A binder for this site has to satisfy very different kinds of chemistry along one mostly helical surface: exposed aromatic and aliphatic side chains at one end, a pair of arginines in the middle, and acidic groups mixed with hydrophobic ones beyond them. The target is an HTH iclR-type domain-containing protein from Betaproteobacteria, and the binder is a three-helix miniprotein of 91 residues.

Target sequence: MATDSAFAQRWIHMLNGELRRLRLQCERLALNRVQDRLLHLIETEGTAGQLPIGAGLKSLAGQLGVTHEALYRCVANLVKAQRLQRSPLGLSMMNSA

Starting binder: ESLFEKAKEFFKKSGSLLDFEKALKFYQKIYNEAYESKLSKYYDKIIETNPTFEEWRKMRKKIEKPEEKMEEFVEKKMLKFIKKLKEEEKQ

In silico complex, binder last:
């Protein structure tokens, strides 16, 4: 009863979650610029504007559908413009209100 | 495919592959209906307009509640359906 309901609820949450992730990926691919895709990923997969980079920028570039070099340049430019911050924890959006 | 494998894994513990297929088919039906009702126009617009991040962010704020309600609706329908399947299995 309660155990069966808890299991079914977890299963449905998993299905909804996987489809939401796929829909967000579709959104990202519709954004043309590398910077827009990166900011979208931080917003949707990060927490409070912060995205951990556990697997590094190379893995992130694959996730965004861009080259490692394009992503590296994009990150560097956004950091220089004070729109993004790099730290050992990952990438954080600078709040521009 | 990836979603199918995870669902299969969970249903192995419940012991009925037939119930899994019925539940998944009903999920697909209900999810598609809710998506067309709540989200399809939003995604059509994103694909059509190729928004910037700032444009997307404004559109996303308007869809967050409908998206959440869609997922809650799907969950409620699925829980009722699975409960009904379990009752029929015992009879």
């Amino acid at each position: 009863m309660a155990t069966d309901s808890a299991f079914a609820q977890r299963w449905i949450h998993m299905l909804n979650g996987e489809l939401r992730r796929l829909r967000l990926q579709c959104e990202r691919l519709a954004l043309n610029r590398v910077q827009d895709r990166l900011l979208h990923l931080i917003e949707t997969e990060g927490t409070a504007g912060q995205l951990p980079i556990g697997a590094g920028l190379k893995s992130l570039a694959g996730q965004l559908g861009v080259t490692h070099e394009a992503l590296y340049r994009c990150v560097a430019n956004l950091v220089k413009a004070q729109r993004l911050q790099r730290s050992p924890l990952g990438l954080s959006m600078m709040n521009s209100a | 495919e990836s979603l199918f494998e995870k669902a299969k894994e969970f249903f192995k513990k419940s012991g009925s592959l037939l119930d899994f297929e019925k539940a998944l088919k009903f999920y697909q039906k209900i999810y598609n209906e809710a998506y067309e009702s709540k989200l399809s126009k939003y995604y059509d617009k994103i694909i059509e307009t190729n928004p910037t991040f700032e444009e997307w962010r404004k559109m996303r704020k308007k869809i967050e509640k409908p998206e959440e309600k869609m997922e809650e609706f799907v969950e409620k329908k699925m829980l009722k359906f699975i409960k009904k399947l379990k009752e029929e299995e015992k009879q």

All the structures and outcomes here are computational predictions, and none has been checked in the laboratory. Each variant is built on the running best and compared with it, and every mutation is in the binder.

With glutamine in place of Leu39 and tyrosine in place of Glu75, the design ranks lower. Leu39 packs against the target's Arg23, whereas glutamine finds no steady partner. Tyr75 still lies on the target's Ile12 and His13 but loses glutamate's hydrogen bond to Gln9. Either loss could be responsible.

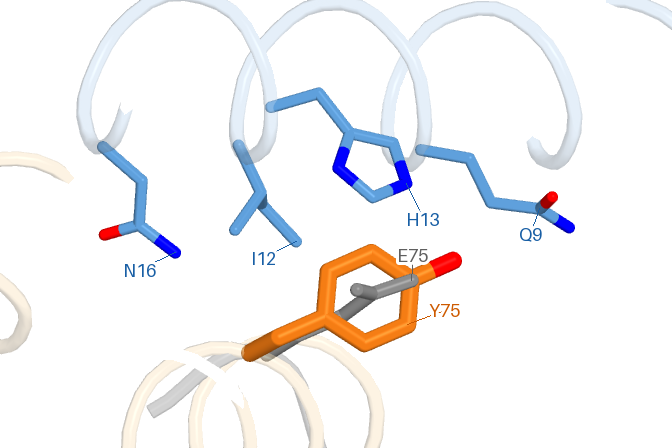
Tyrosine in place of Glu75 near Gln9, Ile12 and His13, with the old side chain gray, the new one orange and the target's residues blue. Only one of the repeated predictions is pictured each time, with dashes for its possible hydrogen bonds; only those that persist from model to model count as bonds in the text.

Alanine in place of Arg60, together with phenylalanine in place of Met78, ranks far lower. Originally Arg60 forms a salt bridge with the target's Glu27, and Met78 packs on its Trp11 and Ile12. The variant cannot be placed on the target with any confidence, so there are no new contacts to interpret.

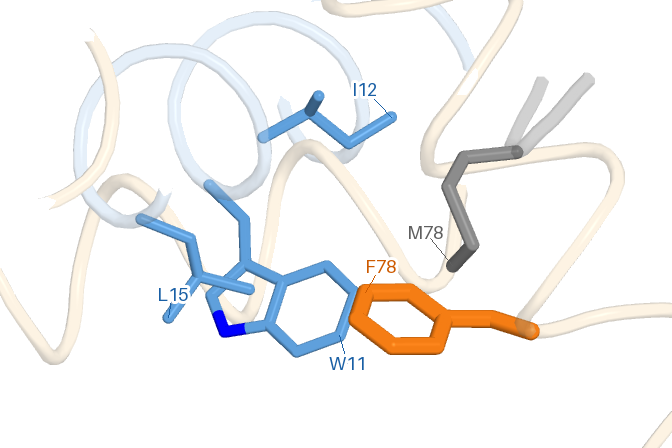
Phenylalanine in place of Met78 near the target's Trp11, Ile12 and Leu15, with the variant laid onto the earlier design's pose.

Predicted binding is weaker with leucine in place of Phe53, lysine in place of Glu71 and arginine in place of Leu79. Leu53 no longer reaches the target's Glu43 and Met93, and Arg79 gives up close packing on its Ala8, Gln9 and Ile12. Lys71 loses the salt bridges to the target's Arg20 and Arg23 and brings a positive charge that they probably repel.

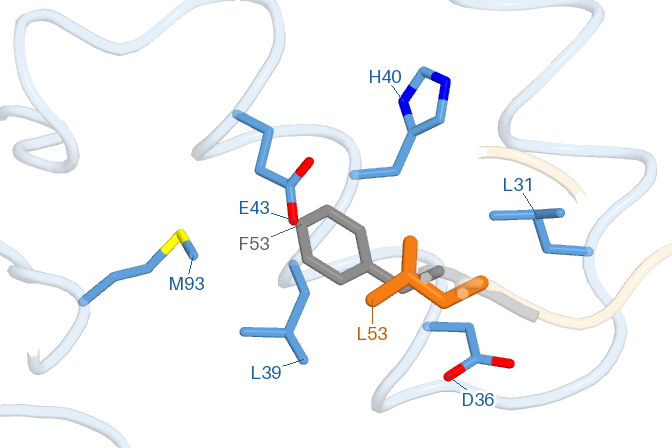
Leucine in place of Phe53, with the target's Asp36, Leu39, His40, Glu43 and Met93.

The modelled interaction gets much weaker with histidine in place of Asn50, serine in place of Trp56 and phenylalanine in place of Met78. His50 adds a hydrogen bond to the target's Asn32, and Phe78 keeps methionine's partners. The conspicuous loss is Trp56, which hydrogen-bonds to the target's Glu27 and covers His40, Glu43 and Thr44. Serine is too small to do both jobs, though it need not be the only cause.

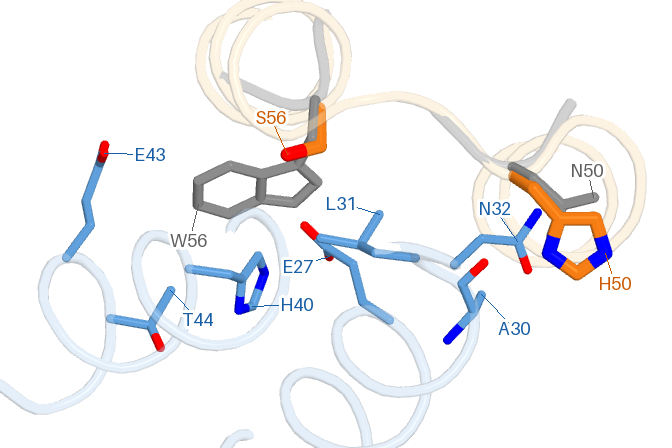
Serine in place of Trp56 and histidine in place of Asn50, with the target's Glu27, Ala30, Asn32, His40, Glu43 and Thr44.

Putting leucine in place of Phe11 and tyrosine in place of Phe53 is expected to hurt. Leu11 stays on the target's Trp11 and also reaches Phe7, while Tyr53 trades contact with the target's Met93 for a hydrogen bond to Glu43. The contacts offer no clear reason for the decline.

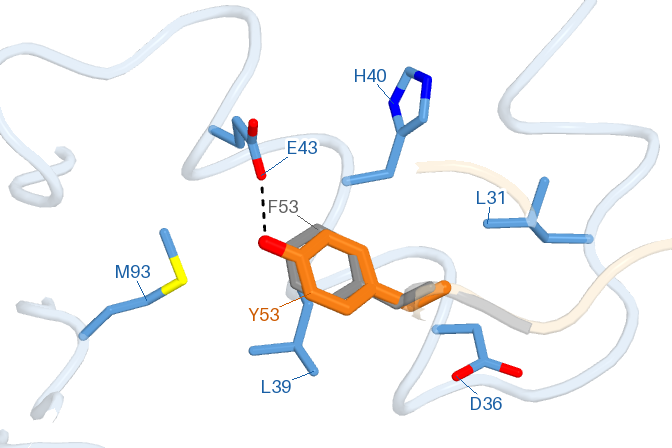
Tyrosine in place of Phe53, with the target's Asp36, Leu39, His40, Glu43 and Met93.

A variant with histidine in place of Ser14, isoleucine in place of Leu39 and glutamine in place of Lys86 ranks higher and becomes the running best. Serine has no steady partner, but His14 packs against the target's Asp4 and hydrogen-bonds to it. Ile39 only grazes the target's Arg23, and position 86 remains marginal. The histidine is the most visible gain, but all three mutations go forward without being tested separately.

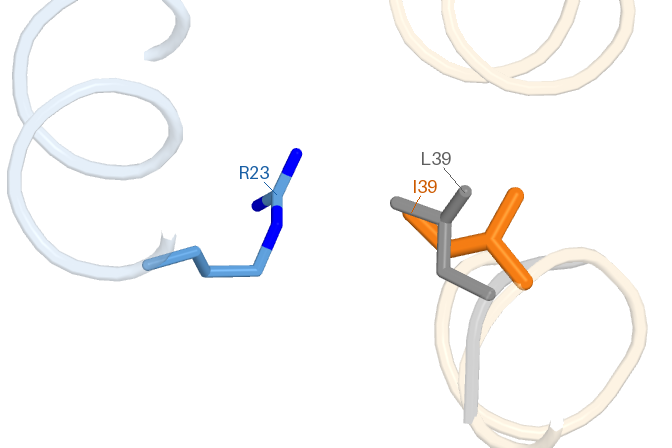
Isoleucine in place of Leu39 beside the target's Arg23.

Adding valine in place of Tyr43 and isoleucine in place of Phe53 is expected to give a stronger binder, and both join the running best. Valine preserves the packing on the target's Arg23. Ile53 keeps the backbone hydrogen bond to the target's Asp36 and the packing on Leu39 and His40, while letting go of Glu43 and Met93. The binder's Arg60 now settles against the target's Leu24 and forms a salt bridge with Glu27, so the smaller side chains may allow a better fit nearby.

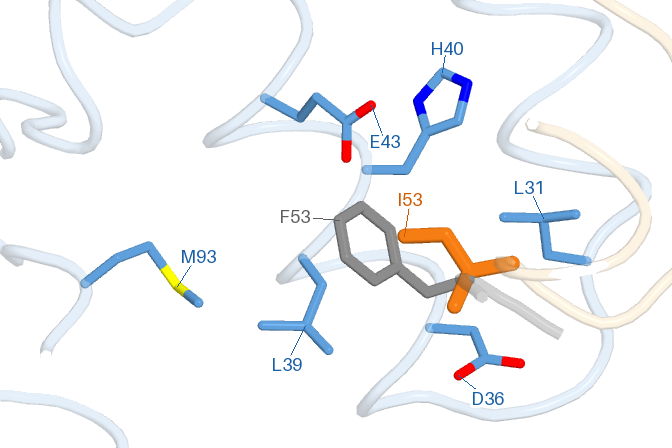
Isoleucine in place of Phe53, with the target's Asp36, Leu39, His40, Glu43 and Met93.

Predicted binding hardly changes with tyrosine in place of His14 and aspartate in place of Glu71, and neither is kept. By now His14 only brushes the target's Asp4, as does tyrosine. The shorter Asp71 stays against the target's Asn16 but loses the salt bridges to Arg20 and Arg23, which suggests that those bridges are dispensable, at least while the negative charge remains.

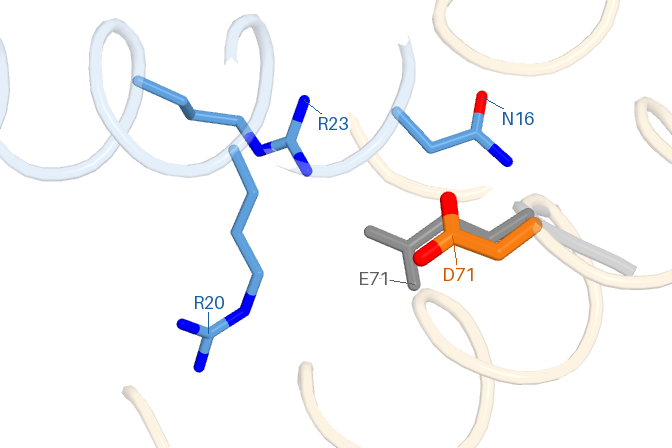
Aspartate in place of Glu71, with the target's Asn16, Arg20 and Arg23.

Arginine in place of Tyr31, combined with serine in place of Glu75, ranks lower. Both new side chains hydrogen-bond to the target's Asn16. However, Arg31 loses tyrosine's hydrogen bond to the target's Arg23, and Ser75 abandons Gln9, Ile12 and His13. The new bonds apparently do not make up for these losses.

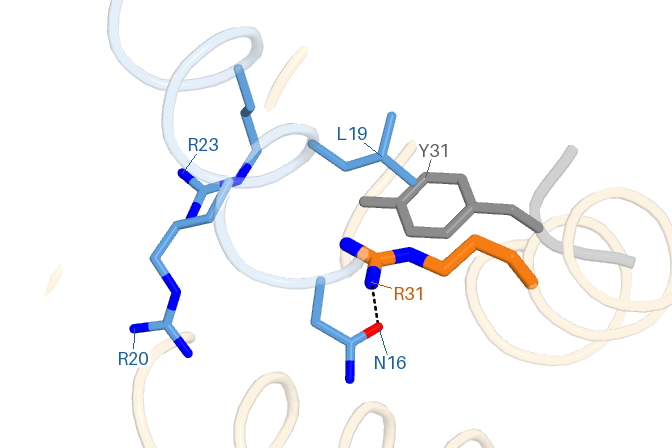
Arginine in place of Tyr31, with the target's Asn16, Leu19, Arg20 and Arg23.

With alanine in place of Glu71 and glutamine in place of Ile82, the modelled interaction gets weaker. Alanine removes both the salt bridges and the charge facing the target's arginines. Ile82 packs on the target's Trp11, whereas the polar glutamine contacts Ala8 instead, so the cost may be electrostatic, hydrophobic or both.

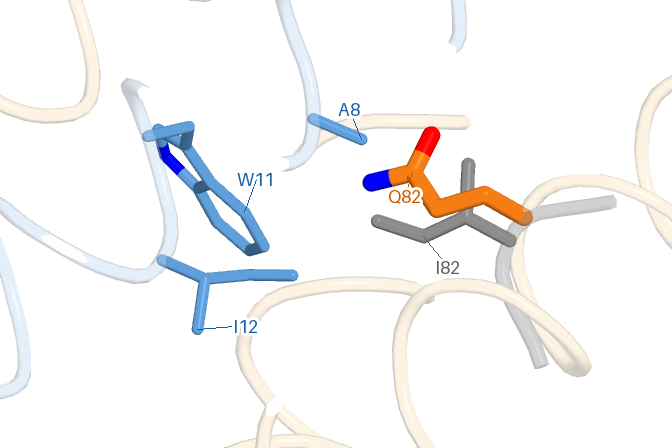
Glutamine in place of Ile82, with the target's Ala8, Trp11 and Ile12.

Serine in place of Ala7 and phenylalanine in place of Ile53 are together expected to hurt badly. Phe53 regains the target's Glu43 and Met93, and Ser7 hydrogen-bonds to the target's Trp11 but loses alanine's packing on Phe7. A hydroxyl may be a poor fit among these aromatic rings, although the return of the bulkier residue at 53 could also contribute.

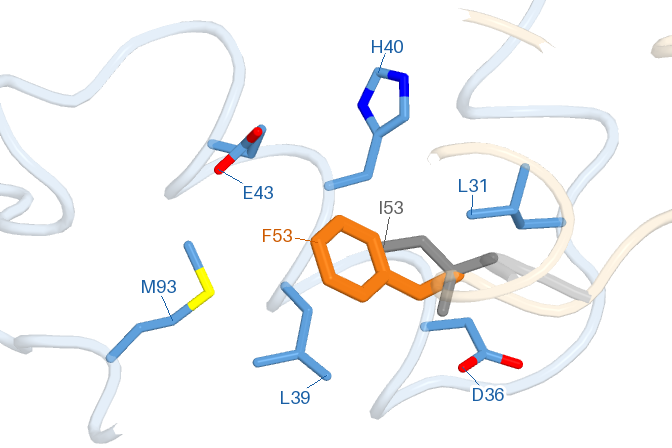
Phenylalanine in place of Ile53, with the target's Asp36, Leu39, His40, Glu43 and Met93.

The design ranks far lower with isoleucine in place of Pro51 and aspartate in place of Glu67. Asp67 retains the salt bridges to the target's Arg20 and Arg23, and Ile51 packs on Leu31, which proline scarcely meets. Elsewhere, the binder's Asn50 loses its hydrogen bond to the target's Ala30 backbone, and Ile39 and Val43 come off Arg23. A reshaped loop or a shorter acid could be shifting the binder.

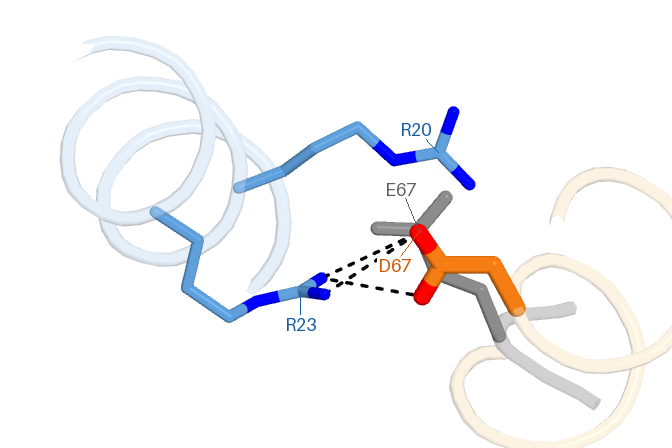
Aspartate in place of Glu67, with the target's Arg20 and Arg23.

Glycine in place of Phe20, with lysine in place of Glu71, is expected to make a much weaker binder. Glycine removes a ring that packs on the target's Trp11 and may also destabilize the second helix. Lysine again replaces salt bridges with a positive charge near the target's arginines.

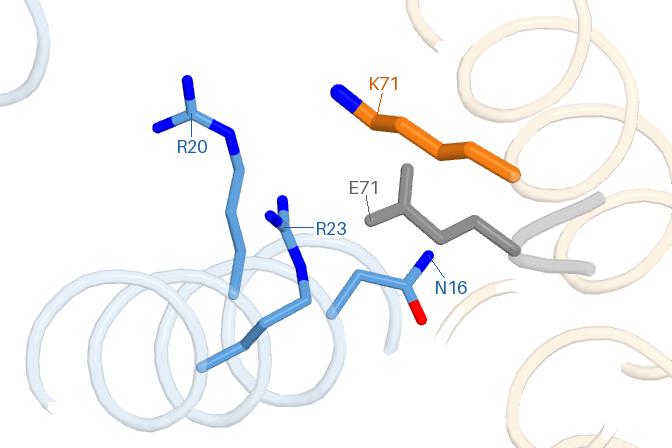
Lysine in place of Glu71, with the target's Asn16, Arg20 and Arg23.

For isoleucine in place of Met70 and phenylalanine in place of Met78, predicted binding is much weaker. Position 70 loses only a glancing contact with the target's Arg23. Phe78 extends methionine's packing on the target's Ile12 to Ala8 and Trp11, but the binder's Tyr27 loses its hydrogen bonds to the backbone of Leu15 and Asn16. Every variant carrying Phe78 has fallen sharply, suggesting that the rigid ring fits poorly, though it never appears alone.

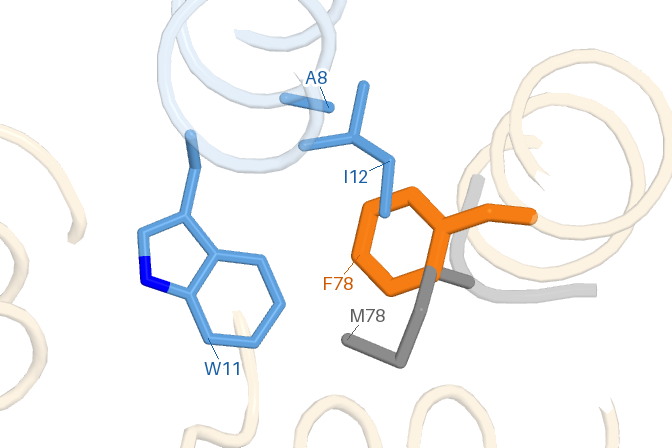
Phenylalanine in place of Met78, with the target's Ala8, Trp11 and Ile12.

Glutamate in place of Leu3 and valine in place of Ile47 leave the ranking about the same and are not carried forward. Glu3 keeps contact with the target's Met14 but loses Phe7, while position 47 skims the target's Cys26 and Ala30 either way. Both positions seem peripheral.

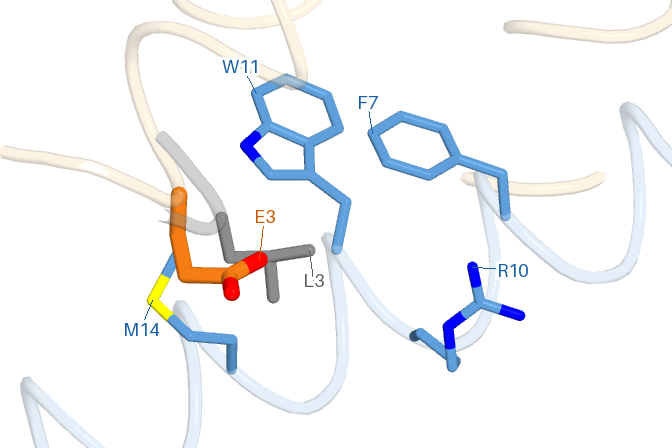
Glutamate in place of Leu3, with the target's Phe7, Arg10, Trp11 and Met14.

A weaker binder is expected from tyrosine in place of Phe20, phenylalanine in place of Leu24 and histidine in place of Glu68. Tyr20 stays on the target's Trp11, Phe24 gains packing on Trp11 and Leu15, and position 68 remains at the fringe of the target's Arg20. The contacts do not explain the drop.

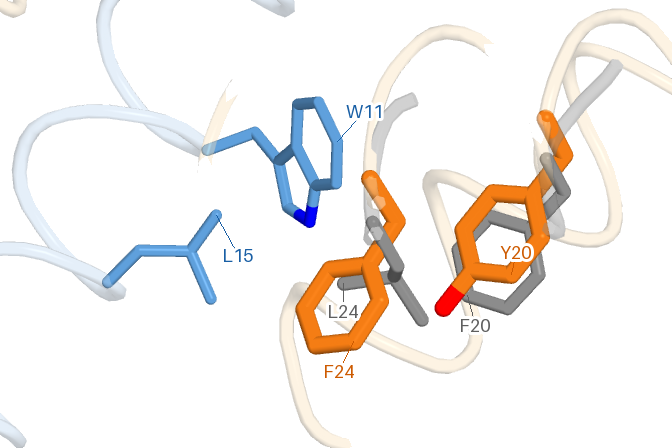
Phenylalanine in place of Leu24 and tyrosine in place of Phe20, with the target's Trp11 and Leu15.

The modelled interaction gets far weaker with alanine in place of Phe10, glycine in place of Pro51 and aspartate in place of Glu67. Alanine gives up the ring's packing on the target's Asp4 and Phe7, and Gly51 makes only light contact. Asp67 keeps its salt bridges, yet the binder's Asn50 again loses the target's Ala30, and Ile39 and Val43 lose Arg23. Since positions 51 and 67 change together both times, their effects cannot be separated.

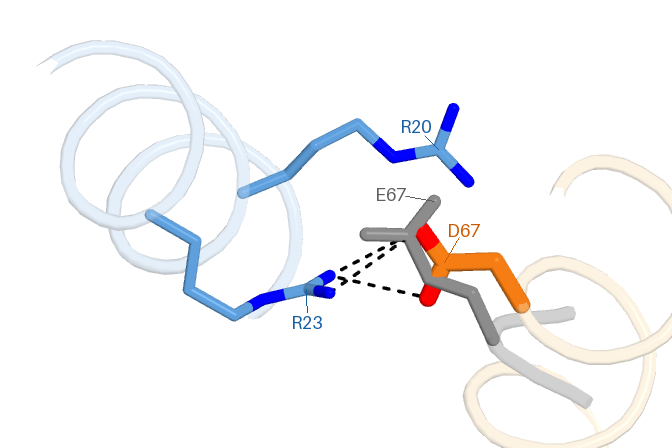
Aspartate in place of Glu67 beside the target's Arg20 and Arg23.

Arginine in place of Tyr27 and leucine in place of Tyr35 send the design far down the ranking. Tyr27 packs on the target's Leu15 and Leu19 while hydrogen-bonding to the Asn16 side chain and the neighbouring backbone; arginine keeps only the Leu15 contact. Leu35 loses tyrosine's packing on the target's Arg23. The pair probably strips out much of the central support.

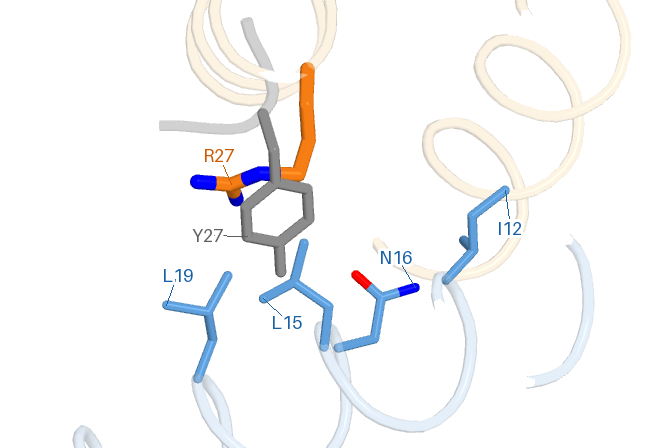
Arginine in place of Tyr27, with the target's Ile12, Leu15, Asn16 and Leu19.

The best design overall carries His14, Ile39, Val43, Ile53 and Gln86. It ranks far higher than the start, and its interface is predicted with confidence.

Final binder: ESLFEKAKEFFKKHGSLLDFEKALKFYQKIYNEAYESKISKYVDKIIETNPTIEEWRKMRKKIEKPEEKMEEFVEKKMLKFIKKLQEEEKQ

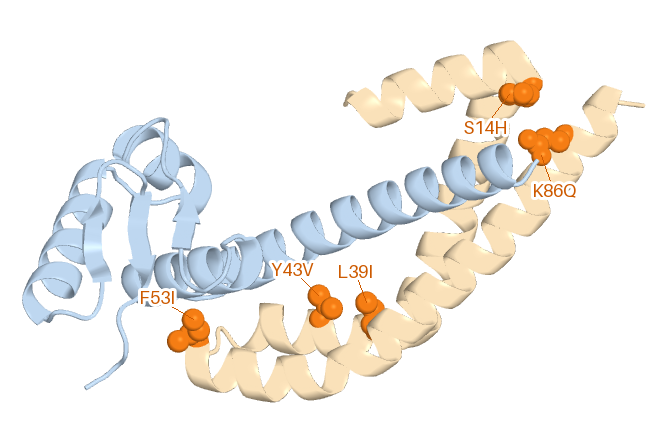
The final complex, with the target pale blue, the binder pale orange and the side chains that differ from the start as orange spheres.

Because the mutations come in groups, what this target wants has to be inferred. Around its Phe7, Trp11 and Ile12, the predictions favor a fitted hydrophobic surface: the binder's small Ala7, aromatic Phe10, Phe11 and Phe20, flexible Met78, and aliphatic Leu79 and Ile82, with Glu75 hydrogen-bonding at the edge. In the middle they favor tyrosines at binder positions 27, 31 and 35, compact aliphatic residues at 39 and 43, glutamate at 67 and either acid at 71 near the target's arginines. At the far end they favor the Asn50 and Pro51 loop, isoleucine at 53, and Trp56 and Arg60 engaging the target's Glu27.

The predictions argue against lysine at binder position 71, phenylalanine at 78, polar residues in the hydrophobic patch, and cutting the large interface rings down to glycine, alanine or serine. An extra contact or hydrogen bond is not enough reason to keep a mutation, since several variants gain one and still rank lower.